The starting design is a nanobody of 126 residues that sits against the nucleoside diphosphate kinase regulator from Massilia, mainly through CDR2, with support from CDR3 and the framework. Every structure and binding effect described here is computed, not measured.

Target sequence: MTHKLPRIFVSSTDFERLMARLRALPIADADRLQGLADELDRADVRDCRAMPADVVMMGSTVTFAIGTGADLTLTLVYPDEMDGQADRISVFAPVGSALLGLPVGARIEWPRPDGLTQLITIKQVS

Starting nanobody: QVQLVESGGGLVQAGGSLRLSCAASGRTGSINAIGWFRQAPGKEREIVGAINYELERIYYADSVRGRVTISRDYAQNTVYLQMNSLKPEDTAVYYCAASLSDNYGLVDRPEEYDYWGQGTQVTVSS

Folding the sequences together gives this model.
Amino acid sequence: MTHKLPRIFVSSTDFERLMARLRALPIADADRLQGLADELDRADVRDCRAMPADVVMMGSTVTFAIGTGADLTLTLVYPDEMDGQADRISVFAPVGSALLGLPVGARIEWPRPDGLTQLITIKQVS
Amino acid sequence: QVQLVESGGGLVQAGGSLRLSCAASGRTGSINAIGWFRQAPGKEREIVGAINYELERIYYADSVRGRVTISRDYAQNTVYLQMNSLKPEDTAVYYCAASLSDNYGLVDRPEEYDYWGQGTQVTVSS
Repeated sequence: MTHKLPRIFVSSTDFERLMARLRALPIADADRLQGLADELDRADVRDCRAMPADVVMMGSTVTFAIGTGADLTLTLVYPDEMDGQADRISVFAPVGSALLGLPVGARIEWPRPDGLTQLITIKQVS
Repeated sequence: QVQLVESGGGLVQAGGSLRLSCAASGRTGSINAIGWFRQAPGKEREIVGAINYELERIYYADSVRGRVTISRDYAQNTVYLQMNSLKPEDTAVYYCAASLSDNYGLVDRPEEYDYWGQGTQVTVSS
């Protein structure tokens, strides 16, 4: 189920907030987010002052591509911050989970619910 | 194939609230987006809002922004449209629709949707 992925970097603040939200999930939602929970369990958790500059964090605006598609520029937010603005992506969305903690230039295969895989390429973080 | 059933419509006083449900069944793993549309008598069907499944990007039409919320129940394969502060001009048949396209952009046009529900009547009295 979980792909072998490089360790992600997560600030201690983001780690605590993400883990709290994951622990509060209903069982059905927890199952579909197990991949994110596994990545957080193995994350390189750092104080925010020690975070690498080009890594996707909660609140980052990320430019990325999925497969051969056009670039998307979206801001990574917690699920409760999804307020209908078209430029936000939830960290609990499948693609959002794949972006967290990765640096510019990272390429990651992320399994879809339909059994196919997508290649996500991170092009810019601000 | 995908089947969509709307529910929750009815008669409500101006200023009131309704929550519409769009229950999906069949090959729901292929759904990329759910859109809510409405059609008033003598008018063309118009977007109310949409949610993309992989990105969980949410869009609201300007005419309803601030008064509606789209949410998703993963366990029940159901998307909700919560409508508040209803006005007589919100009177319409409301439809949910499913898109199976691999389009990761916003899917706000009816022709991008492959399956449609039967619709549920919402009537707002003054």

Residues are numbered sequentially along each chain, not by an antibody scheme. In CDR2, E54 lies against target P94 and R112, L55 against target I89 and V95, E56 against target A93, and R57 against target L74. In CDR3, D102 forms a salt bridge with target R112, while Y104 rests on target I66 and hydrogen-bonds to target Q118. Framework residues Y60 and Y74 meet target G84 and R32, respectively. Each mutant is built from and compared with the reference, the best design so far, and all changes are in the nanobody.

The first mutant combines E54G, Y59R and D102E. Besides its packing, E54 makes a backbone hydrogen bond with target V95 and, like D102, a salt bridge with target R112; Y59 has no stable contact. Predicted binding is weaker, and the mutant cannot be placed reliably. Glycine removes both the packing and the charge at position 54, a plausible cost, though the other changes may contribute.

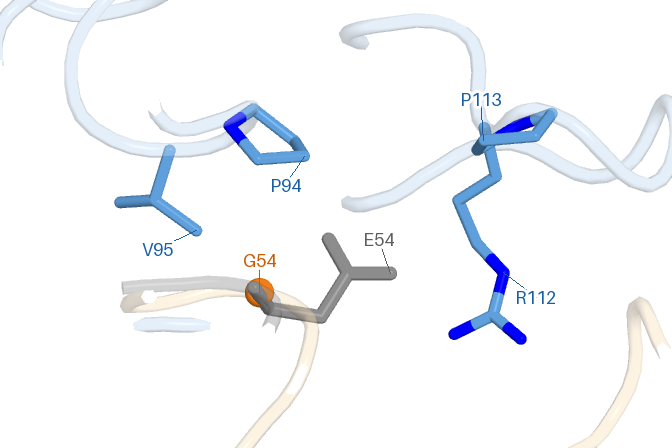
E54G with target P94, V95, R112 and P113; in close-ups the old side chain is gray, the new one orange and the target's residues blue. Only one of the repeated predictions is pictured each time, with dashes for its possible hydrogen bonds; the text counts only contacts that most of the models share.

R57V replaces the arginine that leans on target L74 and hydrogen-bonds to the backbone of target A86. The change is predicted to be deleterious. No dependable structure results, but valine is short and has no side-chain donor, so lost reach and hydrogen bonding are likely causes.

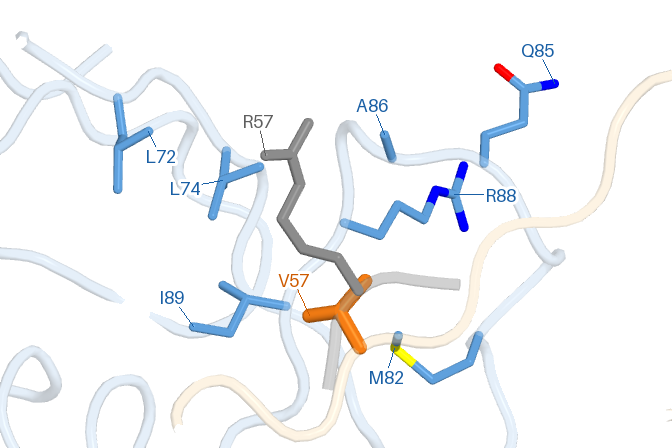
R57V among target L72, L74, M82, A86 and I89.

L55Y, R57L and L106H alter the leucine on target I89 and V95, the arginine at target L74 and A86, and a CDR3 leucine that grazes target A86. This mutant comes out behind in the prediction, with its placement uncertain. Leucine cannot supply the arginine's hydrogen bond, and tyrosine may be too bulky at position 55, but neither effect is isolated.

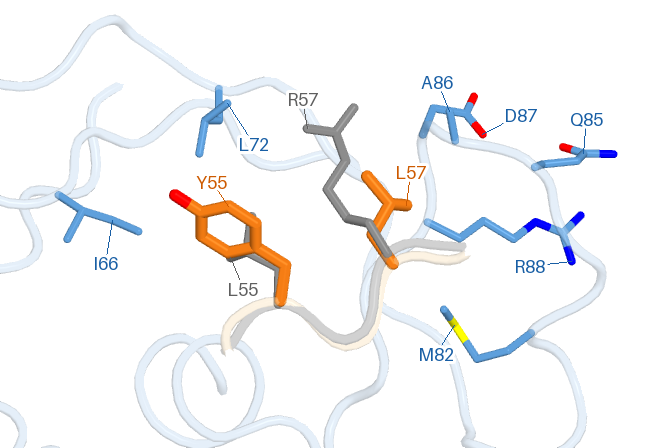
L55Y and R57L, with the mutant laid onto the reference pose, near target I66, L72, M82 and A86.

N52F puts an aromatic ring at a CDR2 position with no persistent target contact. It is predicted to be neutral, and the reference is retained. The ring's contacts cannot be assigned with confidence, although the result fits a side chain that contributes little to the interface.

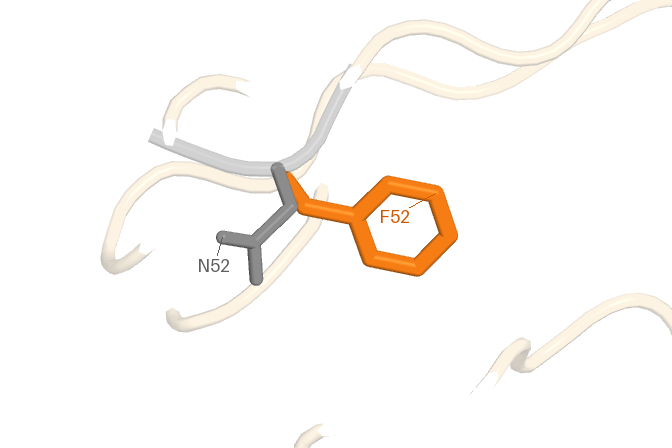
N52F, with no target residue close enough to be drawn.

Y53K, L55F and E56Y fall close together in CDR2, where Y53 brushes target P94, L55 rests on target I89 and V95, and E56 meets target A93. The combination is computed to be unfavorable and yields no trustworthy binding geometry. Two adjacent new rings may crowd a surface that accommodates smaller side chains, and the shift toward positive charge could also matter.

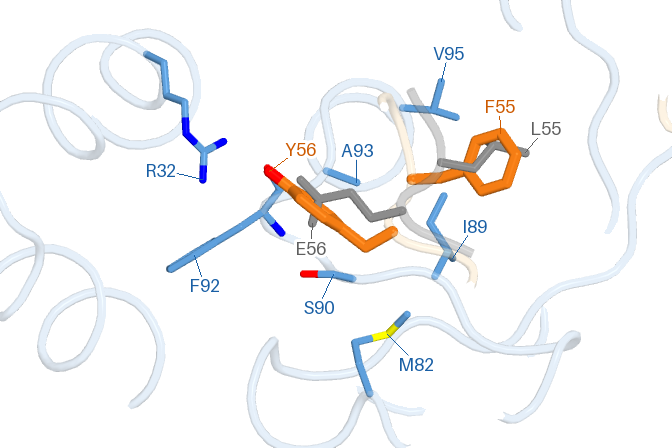
L55F and E56Y, with the mutant overlaid on the reference pose, beside target I89, F92, A93 and V95.

Another mutant carries Y53E, Y59R and L106I. Y53 and L106 only skim target P94 and A86, respectively, and Y59 has no regular partner. Predicted binding is essentially unchanged, so these changes are not kept. E53 still skims target P94, while R59 and I106 make no lasting contact, suggesting that these positions are peripheral in this pose.

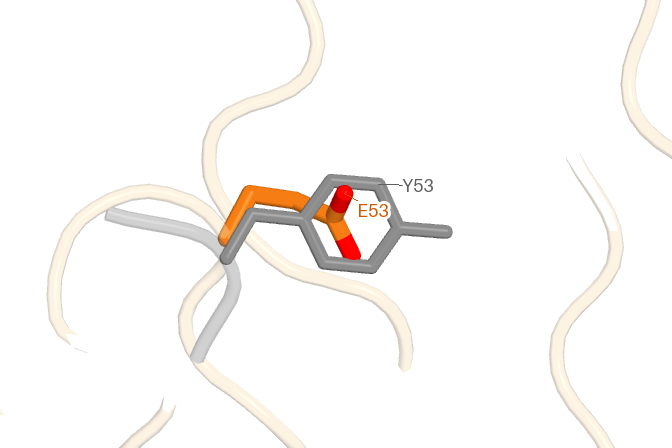
Y53E, with no target residue within drawing distance.

E56R, R57Y and D102I replace the glutamate on target A93, the arginine at target L74 and A86, and the aspartate paired with target R112. By the model, this mutant is less likely to bind, and its pose is unresolved. Isoleucine cannot form the salt bridge, and R57 is again missing; either loss could account for the result.

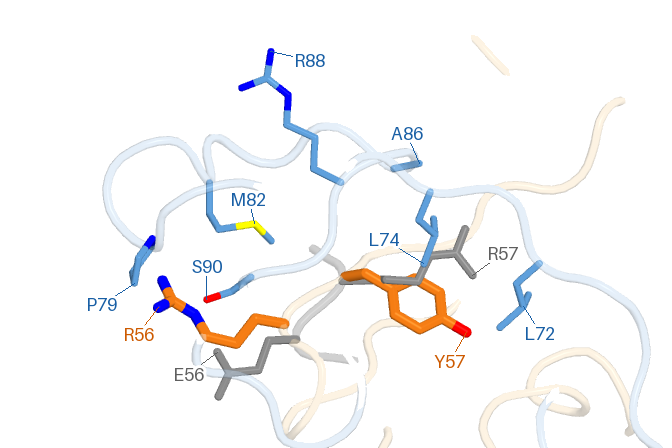
R57Y and E56R near target L74, M82, A86, R88 and S90.

A33Q, E54Y and S101G are made together. A33 and S101 have no stable contacts, whereas E54 lies against target P94, pairs with target R112 and bonds to the backbone of target V95. Predicted binding is stronger, and the mutant becomes the reference with all three changes. Y54 keeps the backbone bond, hydrogen-bonds to target R112 and lies against target R112 and P113. Nanobody E56 gains contact with target P94, while Y60 loses target G84. Tyrosine offers arginine and proline a broad, flat surface while retaining a polar group, which may outweigh the lost salt bridge. Q33 and G101 still lack steady contacts, but they could help by shaping the loops.

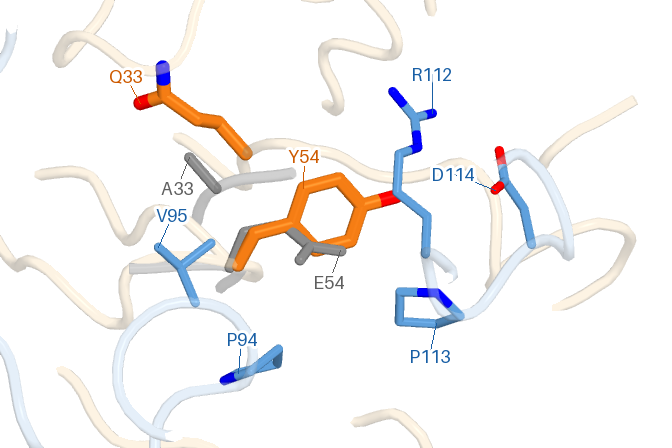
E54Y and A33Q, with target P94, V95, R112, P113 and D114.

S30D changes a CDR1 serine that lightly touches target R112 and D114. It is predicted to be strongly deleterious, and no reliable pose is found. Repulsion between the new carboxylate and target D114 is a reasonable inference, though the serine's faint contacts do not explain so large an effect.

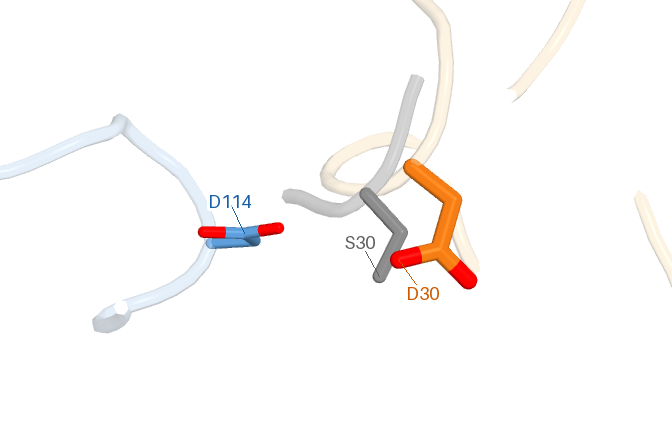
S30D beside target D114.

G29F, Y53W and Y54L affect a glycine that grazes target P113 and D114, a tyrosine that grazes target P94, and the tyrosine engaged with target V95, R112 and P113. The mutant comes out far behind in the prediction, without a well-defined complex. Leucine lacks the ring and hydroxyl of Y54, and the two large new aromatics may be hard to accommodate.

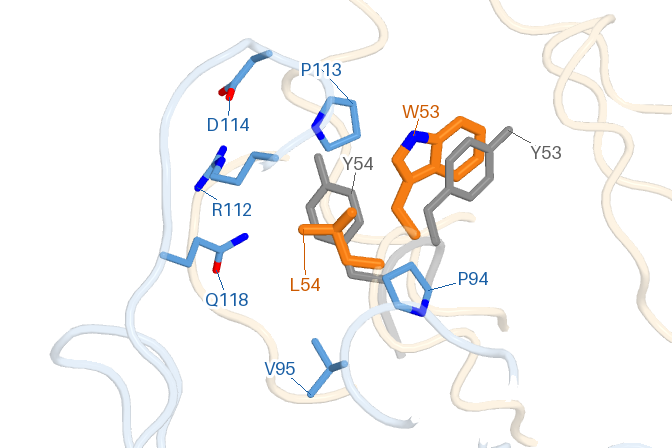
Y54L and Y53W near target P94, V95, R112, P113 and D114.

S30D is next combined with L55P and Y104M. S30 borders target R112 and D114, L55 contacts target I89 and V95, and Y104 rests on target I66 and now hydrogen-bonds to target R112. Predicted binding is much weaker, and the new contacts are undetermined. Proline may distort CDR2 and methionine lacks the tyrosine hydroxyl, but S30D alone already carries a large penalty, so little can be concluded about either.

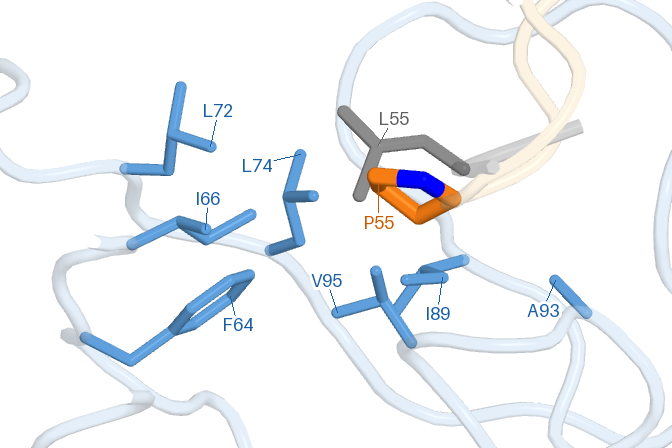
L55P, with the mutant laid onto the reference pose, among target I66, L74, I89, A93 and V95.

Y54D, L55M and R57D replace the residues that lie on target R112 and P113, target I89 and V95, and target L74 and A86, respectively. The set is computed to be highly unfavorable, with no credible placement. Two short, charged aspartates probably give up much of the loop's packing, and D57 cannot donate the arginine's hydrogen bond.

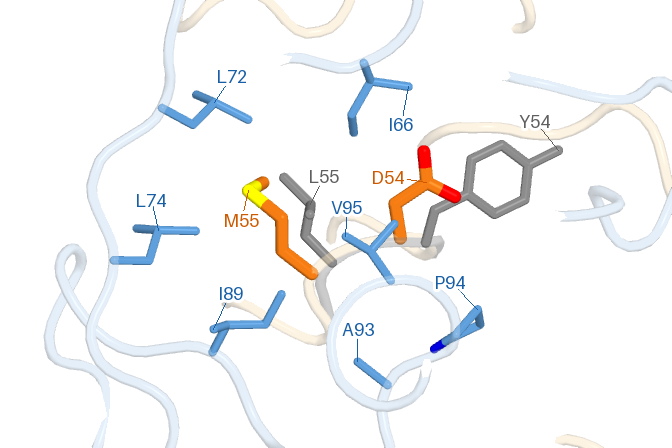
Y54D and L55M, with the mutant overlaid on the reference pose, near target I66, I89, P94 and V95.

G29K adds a long, positive side chain where glycine makes glancing contact with target P113 and D114. The mutant comes out ahead in the prediction and becomes the reference. K29 only brushes target D114. Attraction to that acidic residue would agree with the S30D result, but no salt bridge is seen, so the explanation is tentative.

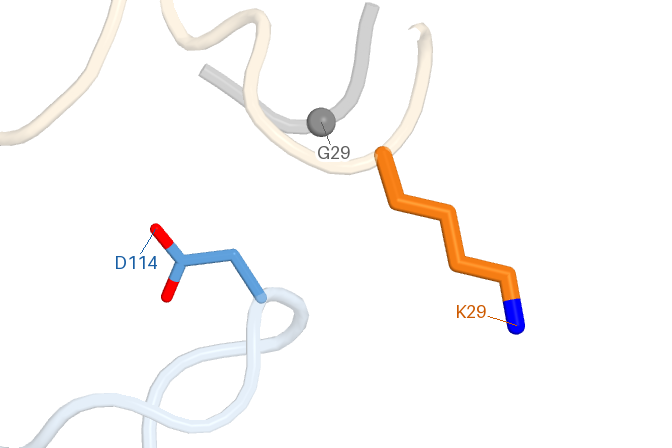
G29K beside target D114.

K29G, I58T and L106K restore the glycine in place of the lysine near target D114 and alter two residues with no consistent contact. By the model, the mutant is far less likely to bind. G29 forms a backbone hydrogen bond with target D114, and T58 and K106 find no steady partner. Nanobody D102 gains a salt bridge with target R112, while Y54 loses the contact it has with target W110 in the reference. These mixed shifts do not readily explain the size of the loss.

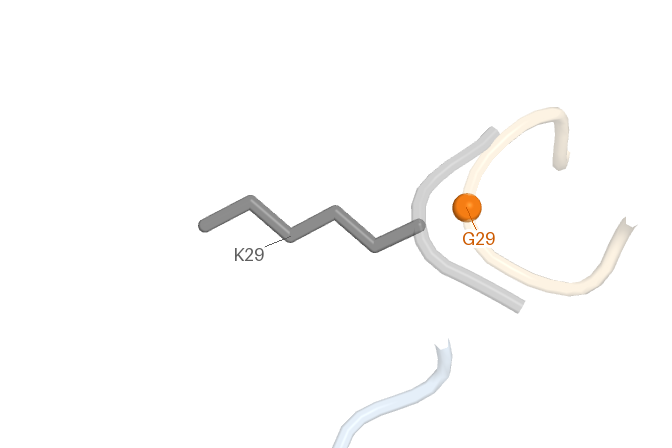
K29G, with no target residue near enough to be drawn.

K29G is also tried with Y53L and N103S. K29 and Y53 make marginal contact with target D114 and P94, respectively, and N103 has none that persists. The combination is predicted to be beneficial and is carried forward as the reference. G29 grazes target D114, L53 grazes target P113, and S103 has no steady partner, but the pose shifts. Nanobody Y54 gains a hydrogen bond to target D114, L55 reaches target W110, and I58 settles on target M82. In exchange, Y54 loses its backbone bond to target V95, E56 its contact with target P94, and D102 a hydrogen bond to target Q118. The benefit may come indirectly from the new hydrophobic packing, and no single change can be credited. Since K29G occurs in mutants with opposite outcomes, its companions appear decisive.

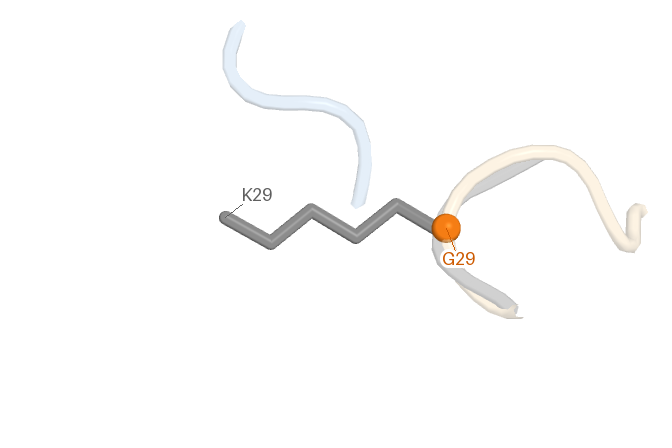
K29G, with the earlier nanobody laid onto the mutant's pose and no target residue close enough to be drawn.

I58T, on its own, replaces the isoleucine now resting on target M82. Predicted binding is weaker, and the reference stands. T58 merely skims target A86. Nanobody Y54 trades its bond to target D114 for bonds to target V95 and R112, and Y104 gains one to target Q118, while L55 loses target W110 and Y60 loses target D83. The smaller, polar threonine probably suits methionine less well, letting the interface slip partway toward its earlier arrangement. I58T may also have harmed the earlier triple mutant, although I58 had no steady contact to lose then.

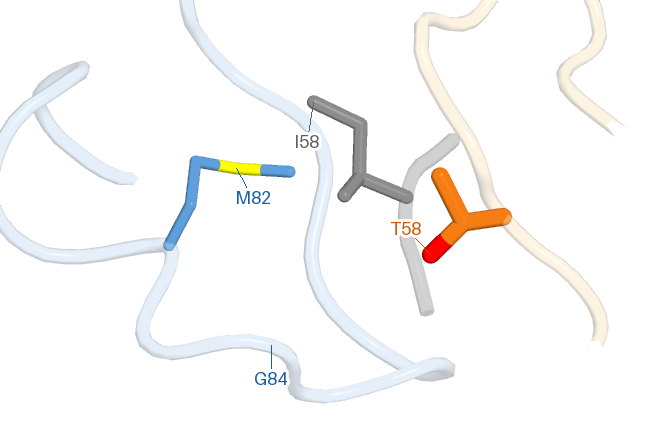
I58T near target M82 and G84.

The best design overall therefore carries A33Q, Y53L, E54Y, S101G and N103S, with position 29 back at glycine. Its predicted binding is much stronger than that of the starting design, and its interface is modelled with moderate confidence.

Final nanobody: QVQLVESGGGLVQAGGSLRLSCAASGRTGSINQIGWFRQAPGKEREIVGAINLYLERIYYADSVRGRVTISRDYAQNTVYLQMNSLKPEDTAVYYCAASLGDSYGLVDRPEEYDYWGQGTQVTVSS

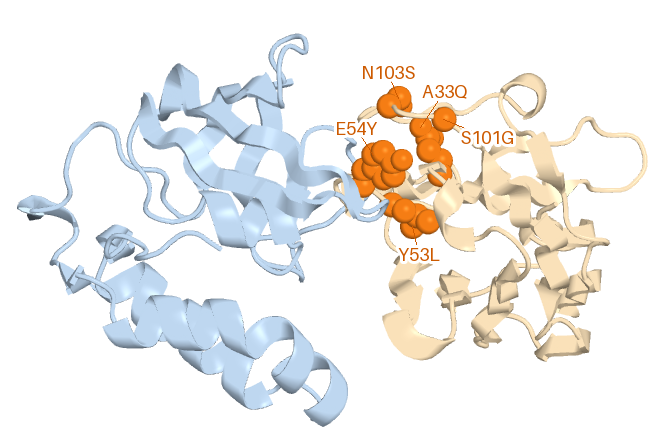
The whole final complex, with the target pale blue, the nanobody pale orange and side chains that differ from the start as orange spheres.

Against this target, the predictions favor an interface carried by nanobody positions 54 to 58. Tyrosine at 54 covers target R112, P113 and D114 and can still hydrogen-bond. Leucine at 55 fits the hydrophobic surface of target I66, V95 and W110, and E56 lies on target A93. Single changes give the clearest support to a long hydrogen-bond donor at 57, where arginine spans target L74 and A86, and a hydrophobic side chain at 58, where isoleucine meets target M82. Around this core, D102 supplies an acid for target R112, and Y104 supplies a ring for target I66, L72, W110 and R112, though neither is tested alone. Framework Y60 and R65 engage target D83 and G84, and Y74 engages target R32; these three are never varied.

The predictions disfavor aspartate at 30, near target D114, as well as valine at 57 and threonine at 58. With less certainty, because the changes come in groups, they also disfavor glycine, leucine or aspartate at 54 and aromatic residues or proline at 55. What they favor overall is a CDR2 that keeps its hydrophobic packing and its long arginine, with tyrosines and an acid gathered around target R112.